Nanobody variants against a DUF411 domain-containing protein

The target was a DUF411 domain-containing protein from Gammaproteobacteria.

Target sequence: MSTPIRTLAALALTTALAFHPALAEQLDRLVVHKSPTCGCCGKWIDHMEANGFAVTPIDVADLGRIKREHDIWPAYRSCHTAVGEQTGYIFEGHVPARIVARFLADPPADAKGLSVPAMPVGSPGMEVGDKFMPYEVLLLQKDGGSRVYARIDSPDDQY

Starting nanobody, numbered sequentially along the chain: EVQLVESGGGVVQPGGSLRLSCAASGFTVRIHEMYWYRQAAGIERELIASITISGPTYYVKSVKGRFTISRDNSENTMYLQMNSLRAEDTGLYYCATTIYDEELNGMVDHWGQGTLVTVSS

A model of the two together, with the target as the first chain:
């Protein structure tokens, strides 16, 4: 009886190594739509990659069409639109990687994604020395509205 | 066409108060982040206050506790209440916003022409 249990433990270890689907889902590939010349978009991509996300950047001539297709209202718009390749969730603008990861780990049922509207100074990819503008991460709702998902009051809240 | 028009500047003694207005057209104040900037002579514009679309406000240390940003959505107007004014508050005050522009394929800054505030004894 003890020998079969040890054999099952070995199979469980092998299965655990072969089945890390939760890590793959947590690190969902982000397709990032941006203009070709957006420097802060590239810095945000670097931030996401440094924090374990795989990113596919796509330069688009009509970024507004991407935002309209995802029903991102003008109030929520920023310089880039990221879409989770497997999940379809929207990440608009300079959303901290930690907040994206938290969202993906337990997405609210009413959510289609997150937004950091505009380009707050000090958000990931918008760093200017020690300057920091507190900002909010909004949950984008499937019905087109929003609510506050997280408040970012200092640079340390982003990590 | 996006337009921002500041008003309410003037000459005031130290310790005095002024209320600046920023009348907006071509967009809705309620659904955009709005900013106040200040420019002293020979210096670059500095952000001094902002208000988010959900309502929270931000102030730089030099004005925090003395200035209050607000908006009146029914008048499509943003305000800056300035109390306990000091000589170093003298400058040109601008309202601003950043809006996604579909033709330019990106975020575009919009500015008013500014309103002058002079604090002198």
């Amino acid at each position: 009886m003890s020998t079969p249990i040890r054999t099952l433990a070995a199979l469980a270890l092998t299965t655990a190594l072969a089945f890390h689907p939760a890590l793959a889902e947590q690190l969902d590939r982000l397709v990032v739509h941006k203009s070709p010349t957006c420097g802060c978009c590239g810095k945000w991509i670097d931030h996401m990659e440094a924090n374990g996300f795989a990113v596919t950047p796509i330069d688009v001539a009509d970024l507004g069409r991407i935002k309209r297709e995802h029903d991102i209202w003008p109030a929520y718009r920023s310089c880039h639109t990221a879409v989770g390749e497997q999940t379809g969730y929207i990440f608009e603008g300079h959303v901290p990687a930690r907040i994206v990861a938290r969202f993906l780990a337990d997405p609210p049922a009413d959510a289609k994604g997150l937004s950091v509207p505009a380009m707050p100074v000090g958000s990931p990819g918008m760093e200017v020395g020690d300057k920091f503008m507190p900002y909010e991460v909004l949950l984008l709702q499937k019905d087109g509205g929003s609510r506050v998902y997280a408040r970012i009051d200092s640079p340390d809240d982003q990590y | 066409e996006v337009q921002l028009v500041e008003s309410g500047g003037g000459v005031v003694q130290p310790g005095g108060s002024l209320r600046l207005s920023c009348a907006a057209s071509g967009f809705t104040v309620r659904i955009h982040e709005m900013y106040w900037y200040r420019q002293a002579a020979g210096i670059e514009r500095e952000l001094i206050a902002s208000i988010t679309i959900s309502g929270p406000t931000y102030y730089v240390k030099s004005v925090k506790g003395r200035f209050t940003i607000s908006r009146d959505n029914s008048e499509n107007t943003m305000y800056l209440q300035m109390n306990s004014l000091r000589a170093e508050d003298t400058g040109l005050y601008y309202c601003a916003t950043t809006i996604y522009d579909e033709e330019l394929n990106g975020m575009v800054d919009h500015w008013g022409q500014g309103t002058l505030v002079t604090v002198s004894s």

All structures and outcomes below were computational predictions, and none reflects a measured affinity.

The first mutant gave the nanobody methionine in place of Ser50, asparagine in place of Ser54 and tryptophan in place of Met107. The modelled interface deteriorated sharply against the parent, meaning the best design so far. In the parent, CDR2's Ser50 had no steady contact, Ser54 hydrogen-bonded to target Glu136, and CDR3's Met107 lay against target Arg77, Ser78, Cys79, Ala118 and Met119. Tryptophan may have been too bulky there, but the mutant could not be placed reliably.

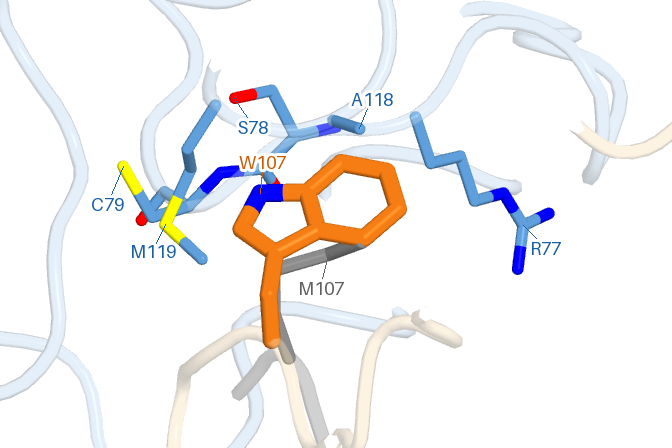
Tryptophan in place of Met107, overlaid on the parent's pose near target Arg77, Cys79 and Met119, with the old side chain gray, the new one orange and target residues blue. Only one of the repeated predictions is pictured each time, with dashes for its possible hydrogen bonds; the discussion ignores those that don't recur across predictions.

Valine in place of Tyr35, serine in place of Tyr58 and isoleucine in place of Tyr100 brought a large predicted loss. The tyrosines, one from each CDR, had covered target Met133, target Pro134 and a target patch of Leu63, Gly64, Lys67 and Arg77, respectively. No dependable binding mode emerged, perhaps because the smaller side chains gave up too much packing surface.

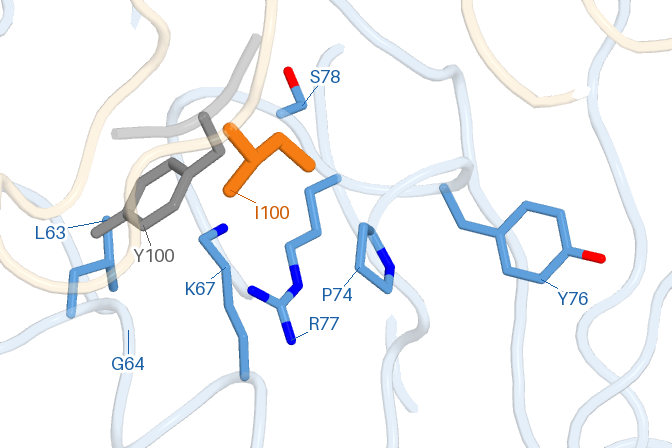
Isoleucine in place of Tyr100, overlaid on the parent's pose near target Leu63, Gly64, Lys67 and Arg77.

With methionine in place of Glu33, phenylalanine in place of Tyr100 and glutamate in place of Met107, the modelled interaction got much weaker. Glu33 in CDR1 had only grazed target Pro117, whereas the other two sites were closely packed. Burying a charge where Met107 had sat was a plausible cost, though the mutant's position was too uncertain to show this.

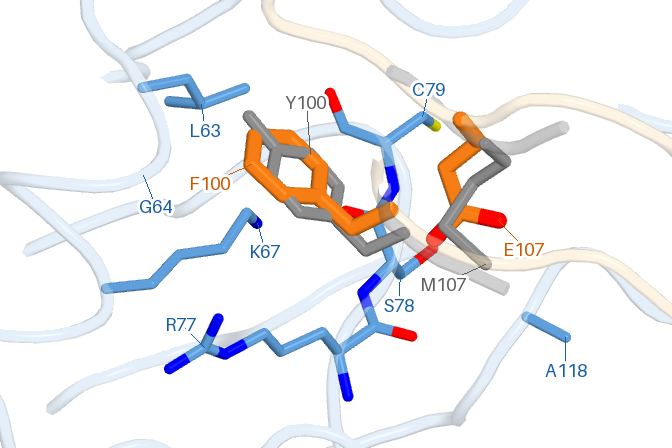
Glutamate in place of Met107 and phenylalanine in place of Tyr100, with target Leu63, Lys67, Arg77 and Cys79.

Phenylalanine in place of Tyr100, on its own, improved the modelled interface, and this mutant became the parent. The ring still met target Leu63, Gly64, Lys67 and Arg77, without tyrosine's hydrogen bond to the Gly64 backbone. Binder Glu102 now touched that glycine, while binder Asn105 stopped packing against target Leu63. The patch apparently suited a ring without the hydroxyl, which pointed to the other replacements as the source of the preceding loss.

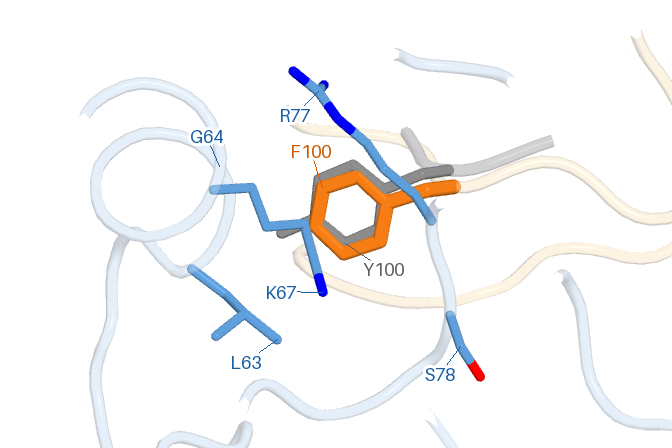
Phenylalanine in place of Tyr100, with target Leu63, Gly64, Lys67 and Arg77.

Isoleucine in place of Thr52, aspartate in place of Ser54 and leucine in place of Asn105 were together expected to reduce affinity greatly. Thr52 and Ser54 had hydrogen-bonded to target Glu136, and Asn105 in CDR3 to the backbone of target Val60, Ala61 and Leu63. No convincing complex was predicted. Aliphatic side chains cannot make such bonds, and aspartate may have repelled the glutamate.

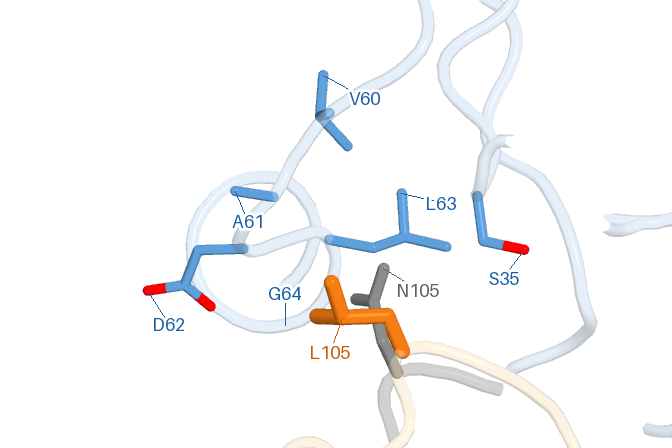
Leucine in place of Asn105, with target Val60, Ala61, Asp62 and Leu63.

A mutant with leucine in place of Pro56, asparagine in place of Tyr58 and arginine in place of Asn105 showed a large predicted loss. In CDR2, Leu56 kept proline's contact with target Glu136, and Asn58 touched target Met133 as well as Pro134. Arg105 held the target backbone only at Ala61, and binder Glu102 left target Gly64. Arginine was possibly too long to reproduce asparagine's bonds, though its effect was not isolated.

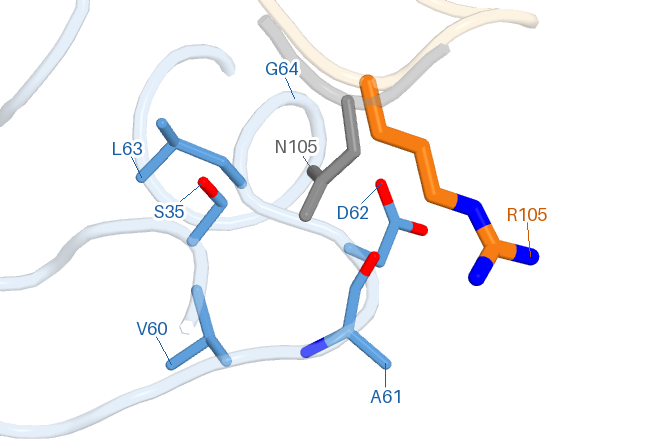
Arginine in place of Asn105, with target Val60, Ala61, Asp62 and Leu63.

Tyrosine in place of Ile31 left the modelled interface essentially unchanged, and the parent was kept. Both side chains at this CDR1 position rested on target Ala75, so the larger ring seemed to find nothing more to grip.

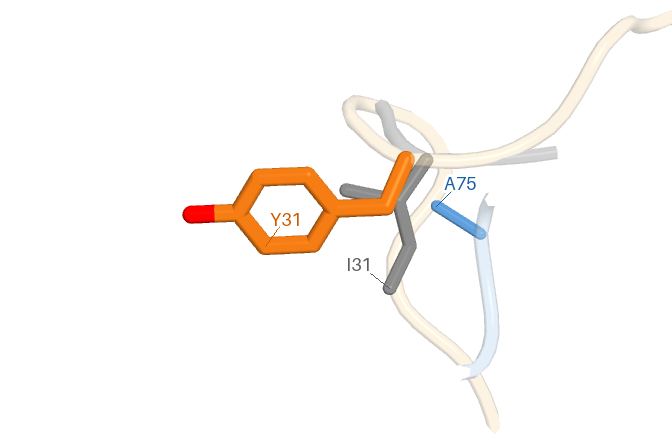
Tyrosine in place of Ile31, with target Ala75.

Leucine in place of Ile53, leucine in place of Tyr58 and serine in place of Asn105 made the modelled interaction weaker. Leu53 in CDR2 stayed on target Ala75 but traded target Pro117 for Tyr76, and Leu58 still met target Pro134. Ser105 bonded to the backbone of target Ala61 and Leu63 but missed Val60, suggesting that a shorter polar group was only a partial substitute. Binder Ile31 and Glu102 also lost their packing against target Ala75 and Gly64, respectively.

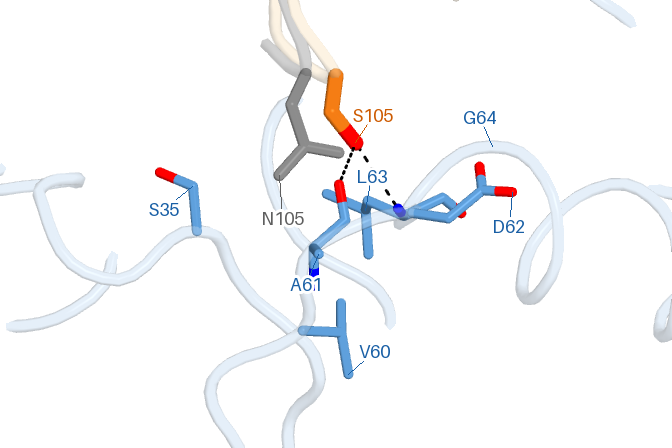
Serine in place of Asn105, with target Val60, Ala61 and Leu63.

Phenylalanine in place of Thr52 gave neither a clear predicted gain nor a loss, and the parent stayed. A hydrogen bond to target Glu136 gave way to packing along target Pro134, Tyr135 and Glu136. Binder Glu44 gained a salt bridge to target Lys131 and binder Met107 reached target Arg77, while binder Pro56 came away from target Glu136. These exchanges appeared to cancel.

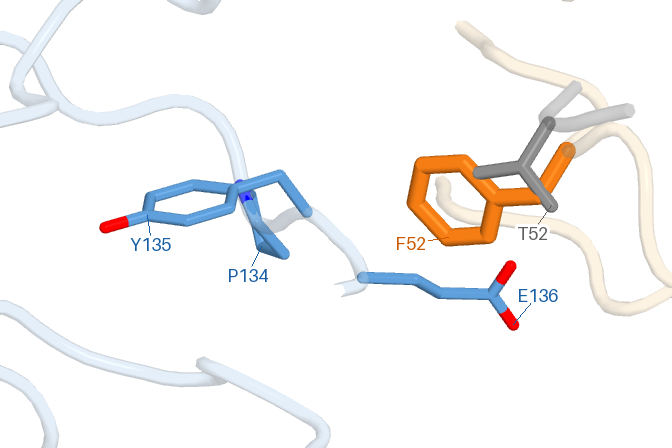
Phenylalanine in place of Thr52, with target Pro134, Tyr135 and Glu136.

With phenylalanine in place of Tyr58, valine in place of Phe100 and tyrosine in place of Met107, the modelled interface deteriorated severely. The mutant had no trustworthy placement. Position 58 still offered a ring for target Pro134, but valine may have been too small to span target Leu63, Lys67 and Arg77, and tyrosine too rigid for methionine's site by target Cys79 and Ala118.

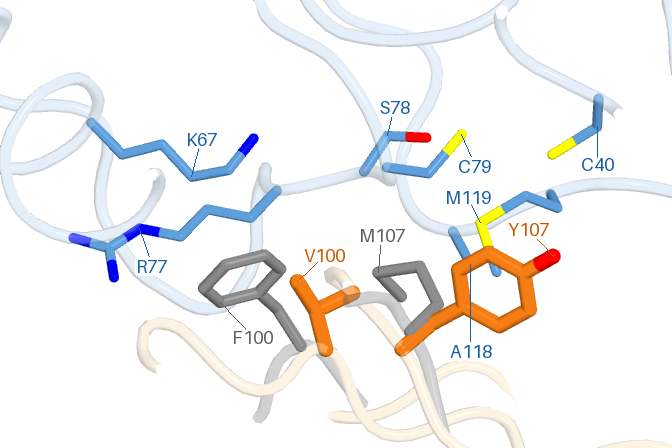
Valine in place of Phe100 and tyrosine in place of Met107, with target Lys67, Arg77, Cys79 and Met119.

Histidine in place of Tyr35, glycine in place of Ser50 and phenylalanine in place of Asn105 were expected to reduce affinity substantially. Tyr35 had leaned on target Met133, which Ser50 only brushed, and Asn105 had bonded to the target backbone around Ala61. The new contacts could not be established, but a phenyl ring has no way to replace the amide's hydrogen bonds, and packing at Met133 may also have suffered.

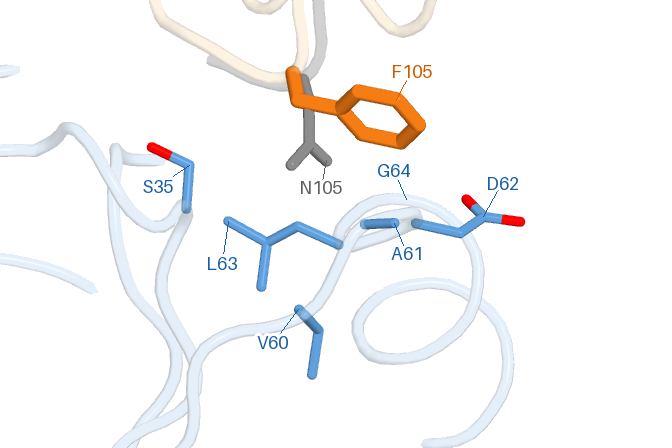
Phenylalanine in place of Asn105, overlaid on the parent's pose near target Val60, Ala61 and Leu63.

Aspartate in place of Asn105 produced a predicted loss. It bonded to the backbone of target Leu63 and Gly64, no longer to Val60 and Ala61, and lay against target Asp62 and Leu63. Binder Met107 gained contact with target Arg77, and binder Glu102 lost target Gly64. Since the two side chains are nearly the same shape, the likely costs were the missing hydrogen-bond donor and repulsion from Asp62.

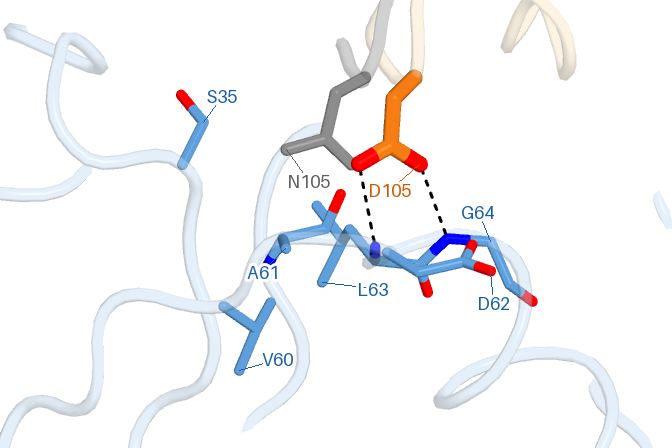
Aspartate in place of Asn105, with target Asp62, Leu63 and Gly64.

Given aspartate in place of Phe100, the modelled interaction got far weaker, with no well-defined complex. The ring had covered target Leu63, Gly64, Lys67 and Arg77. Although lysine and arginine are positively charged, their long side chains also offer packing surface, and that evidently mattered more here than an opposite charge.

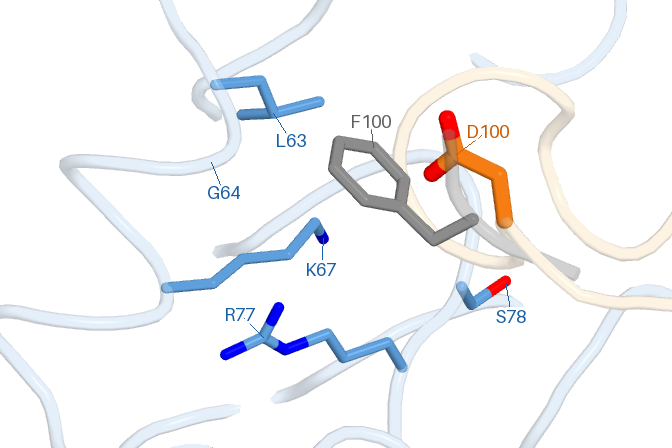
Aspartate in place of Phe100, overlaid on the parent's pose near target Leu63, Lys67 and Arg77.

Tyrosine in place of Ile31, tyrosine in place of His32 and serine in place of Pro56 brought a predicted gain, and all three passed into the parent. In CDR1, His32 had hardly reached target Pro74, whereas Tyr32 lay on both Pro74 and Ala75. Ser56 exchanged proline's packing for hydrogen bonds to target Glu136 and Arg151, and binder Met107 regained target Arg77. Tyr31 only skimmed Ala75 and had been neutral alone, so the other two replacements were the likelier contributors.

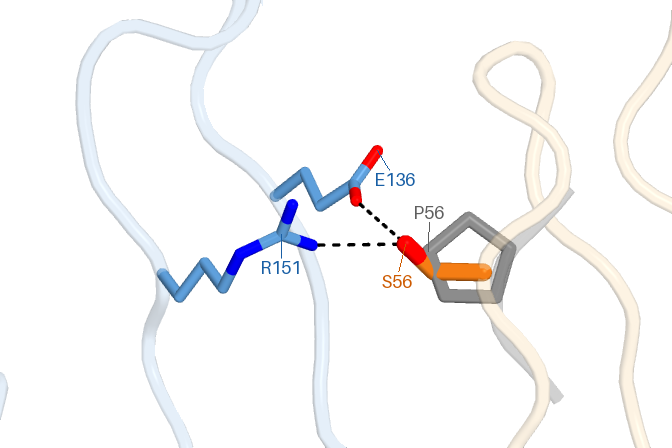
Serine in place of Pro56, with target Glu136 and Arg151.

A mutant carrying glutamine in place of Tyr31, serine in place of Phe100 and isoleucine in place of Asn105 suffered a large predicted loss and could not be positioned with confidence. Tyr31 had little contact to lose. The more probable causes were removing the ring beside target Lys67 and Arg77 and removing the amide that held the target backbone.

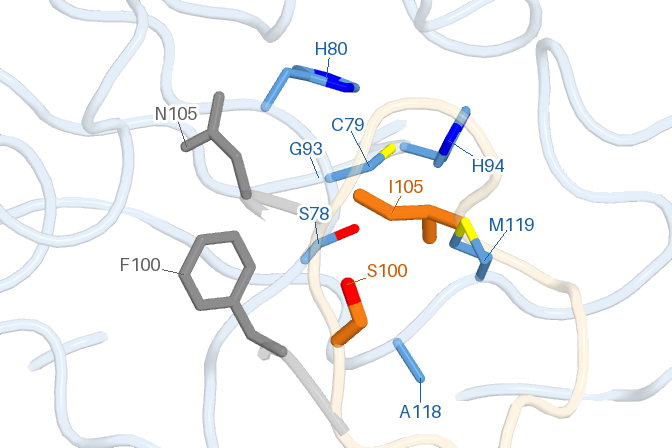
Isoleucine in place of Asn105 and serine in place of Phe100, overlaid on the parent's pose, with target Ser78, Cys79, His80 and Met119.

With leucine in place of Tyr31, phenylalanine in place of Thr52 and phenylalanine in place of Tyr58, the modelled interface improved greatly, making this mutant the parent. Phe52 gave up threonine's hydrogen bond to target Glu136 and spread across target Pro134, Tyr135 and Glu136. Phe58 remained on Pro134, Leu31 stayed marginal at target Ala75, and binder Ile53 picked up target Leu138. The two rings may have formed a joint nonpolar surface around the proline, but Phe52 alone had been neutral in an earlier parent, and the contacts did not fully explain so large a gain.

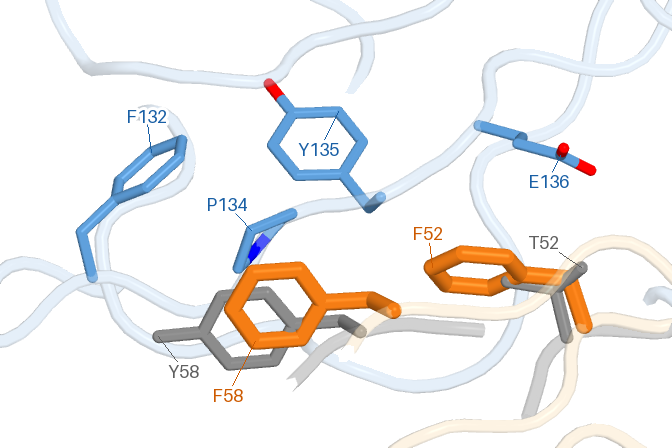
Phenylalanines in place of Thr52 and Tyr58, with target Phe132, Pro134, Tyr135 and Glu136.

Phenylalanine in place of Tyr32, leucine in place of Phe58 and threonine in place of Phe100 were expected to reduce affinity sharply. Phe32 and Leu58 kept their predecessors' contacts, but Thr100 reached only target Arg77, losing Leu63, Gly64 and Lys67, which made it the main suspect. Binder Phe52 and Glu102 also slipped off target Pro134 and Gly64, respectively, although binder Asn105 gained packing against target Leu63.

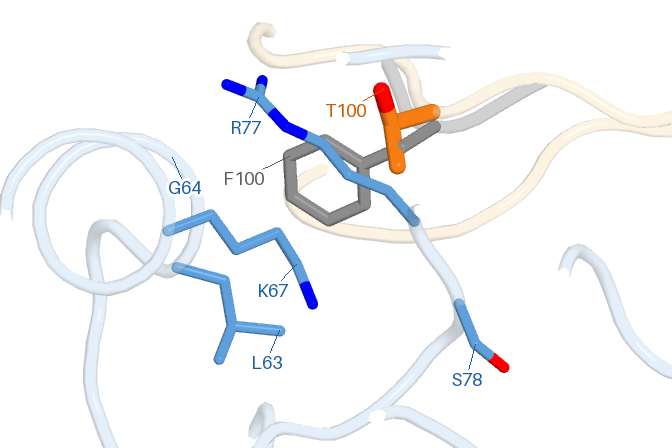
Threonine in place of Phe100, with target Leu63, Gly64, Lys67 and Arg77.

The best design overall carried Leu31, Tyr32, Phe52, Ser56, Phe58 and Phe100. It had a confidently modelled interface and showed a large predicted gain over the start.

Final sequence: EVQLVESGGGVVQPGGSLRLSCAASGFTVRLYEMYWYRQAAGIERELIASIFISGSTFYVKSVKGRFTISRDNSENTMYLQMNSLRAEDTGLYYCATTIFDEELNGMVDHWGQGTLVTVSS

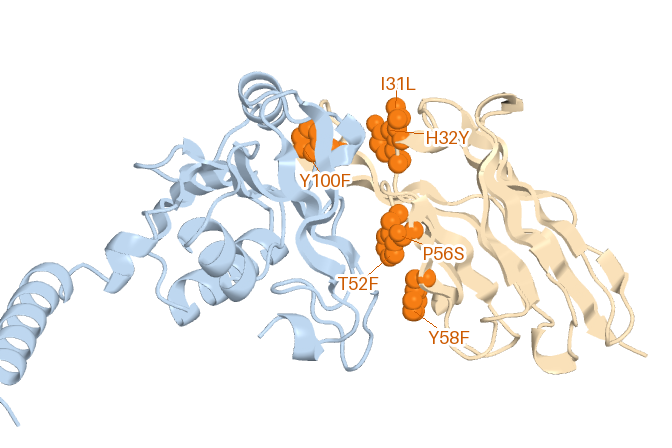
The whole final complex, with the target pale blue, the binder pale orange and side chains that differ from the start as orange spheres.

In CDR3, the predictions favored phenylalanine at 100 against target Leu63, Gly64, Lys67 and Arg77, and a neutral asparagine at 105 for the backbone of target Val60, Ala61 and Leu63. Single replacements supported both choices. They also favored keeping the flexible Met107 between target Cys79 and Met119, though it was only changed alongside other residues. Binder Glu102, never varied, formed salt bridges with target Arg68 and Arg77.

Elsewhere, the favored combination put aromatic rings at 52 and 58 around target Pro134, small hydroxyl side chains at 54 and 56 for target Glu136 and Arg151, isoleucine at 53 by target Ala75 and Leu138, tyrosine at 32 on target Pro74 and Ala75, and tyrosine at 35 on target Met133. Position 31 seemed tolerant. The predictions argued against aspartate at 100 or 105 and, less directly, against other nonaromatic residues at 100, bulky or nonpolar ones at 105, and aromatic or acidic ones at 107.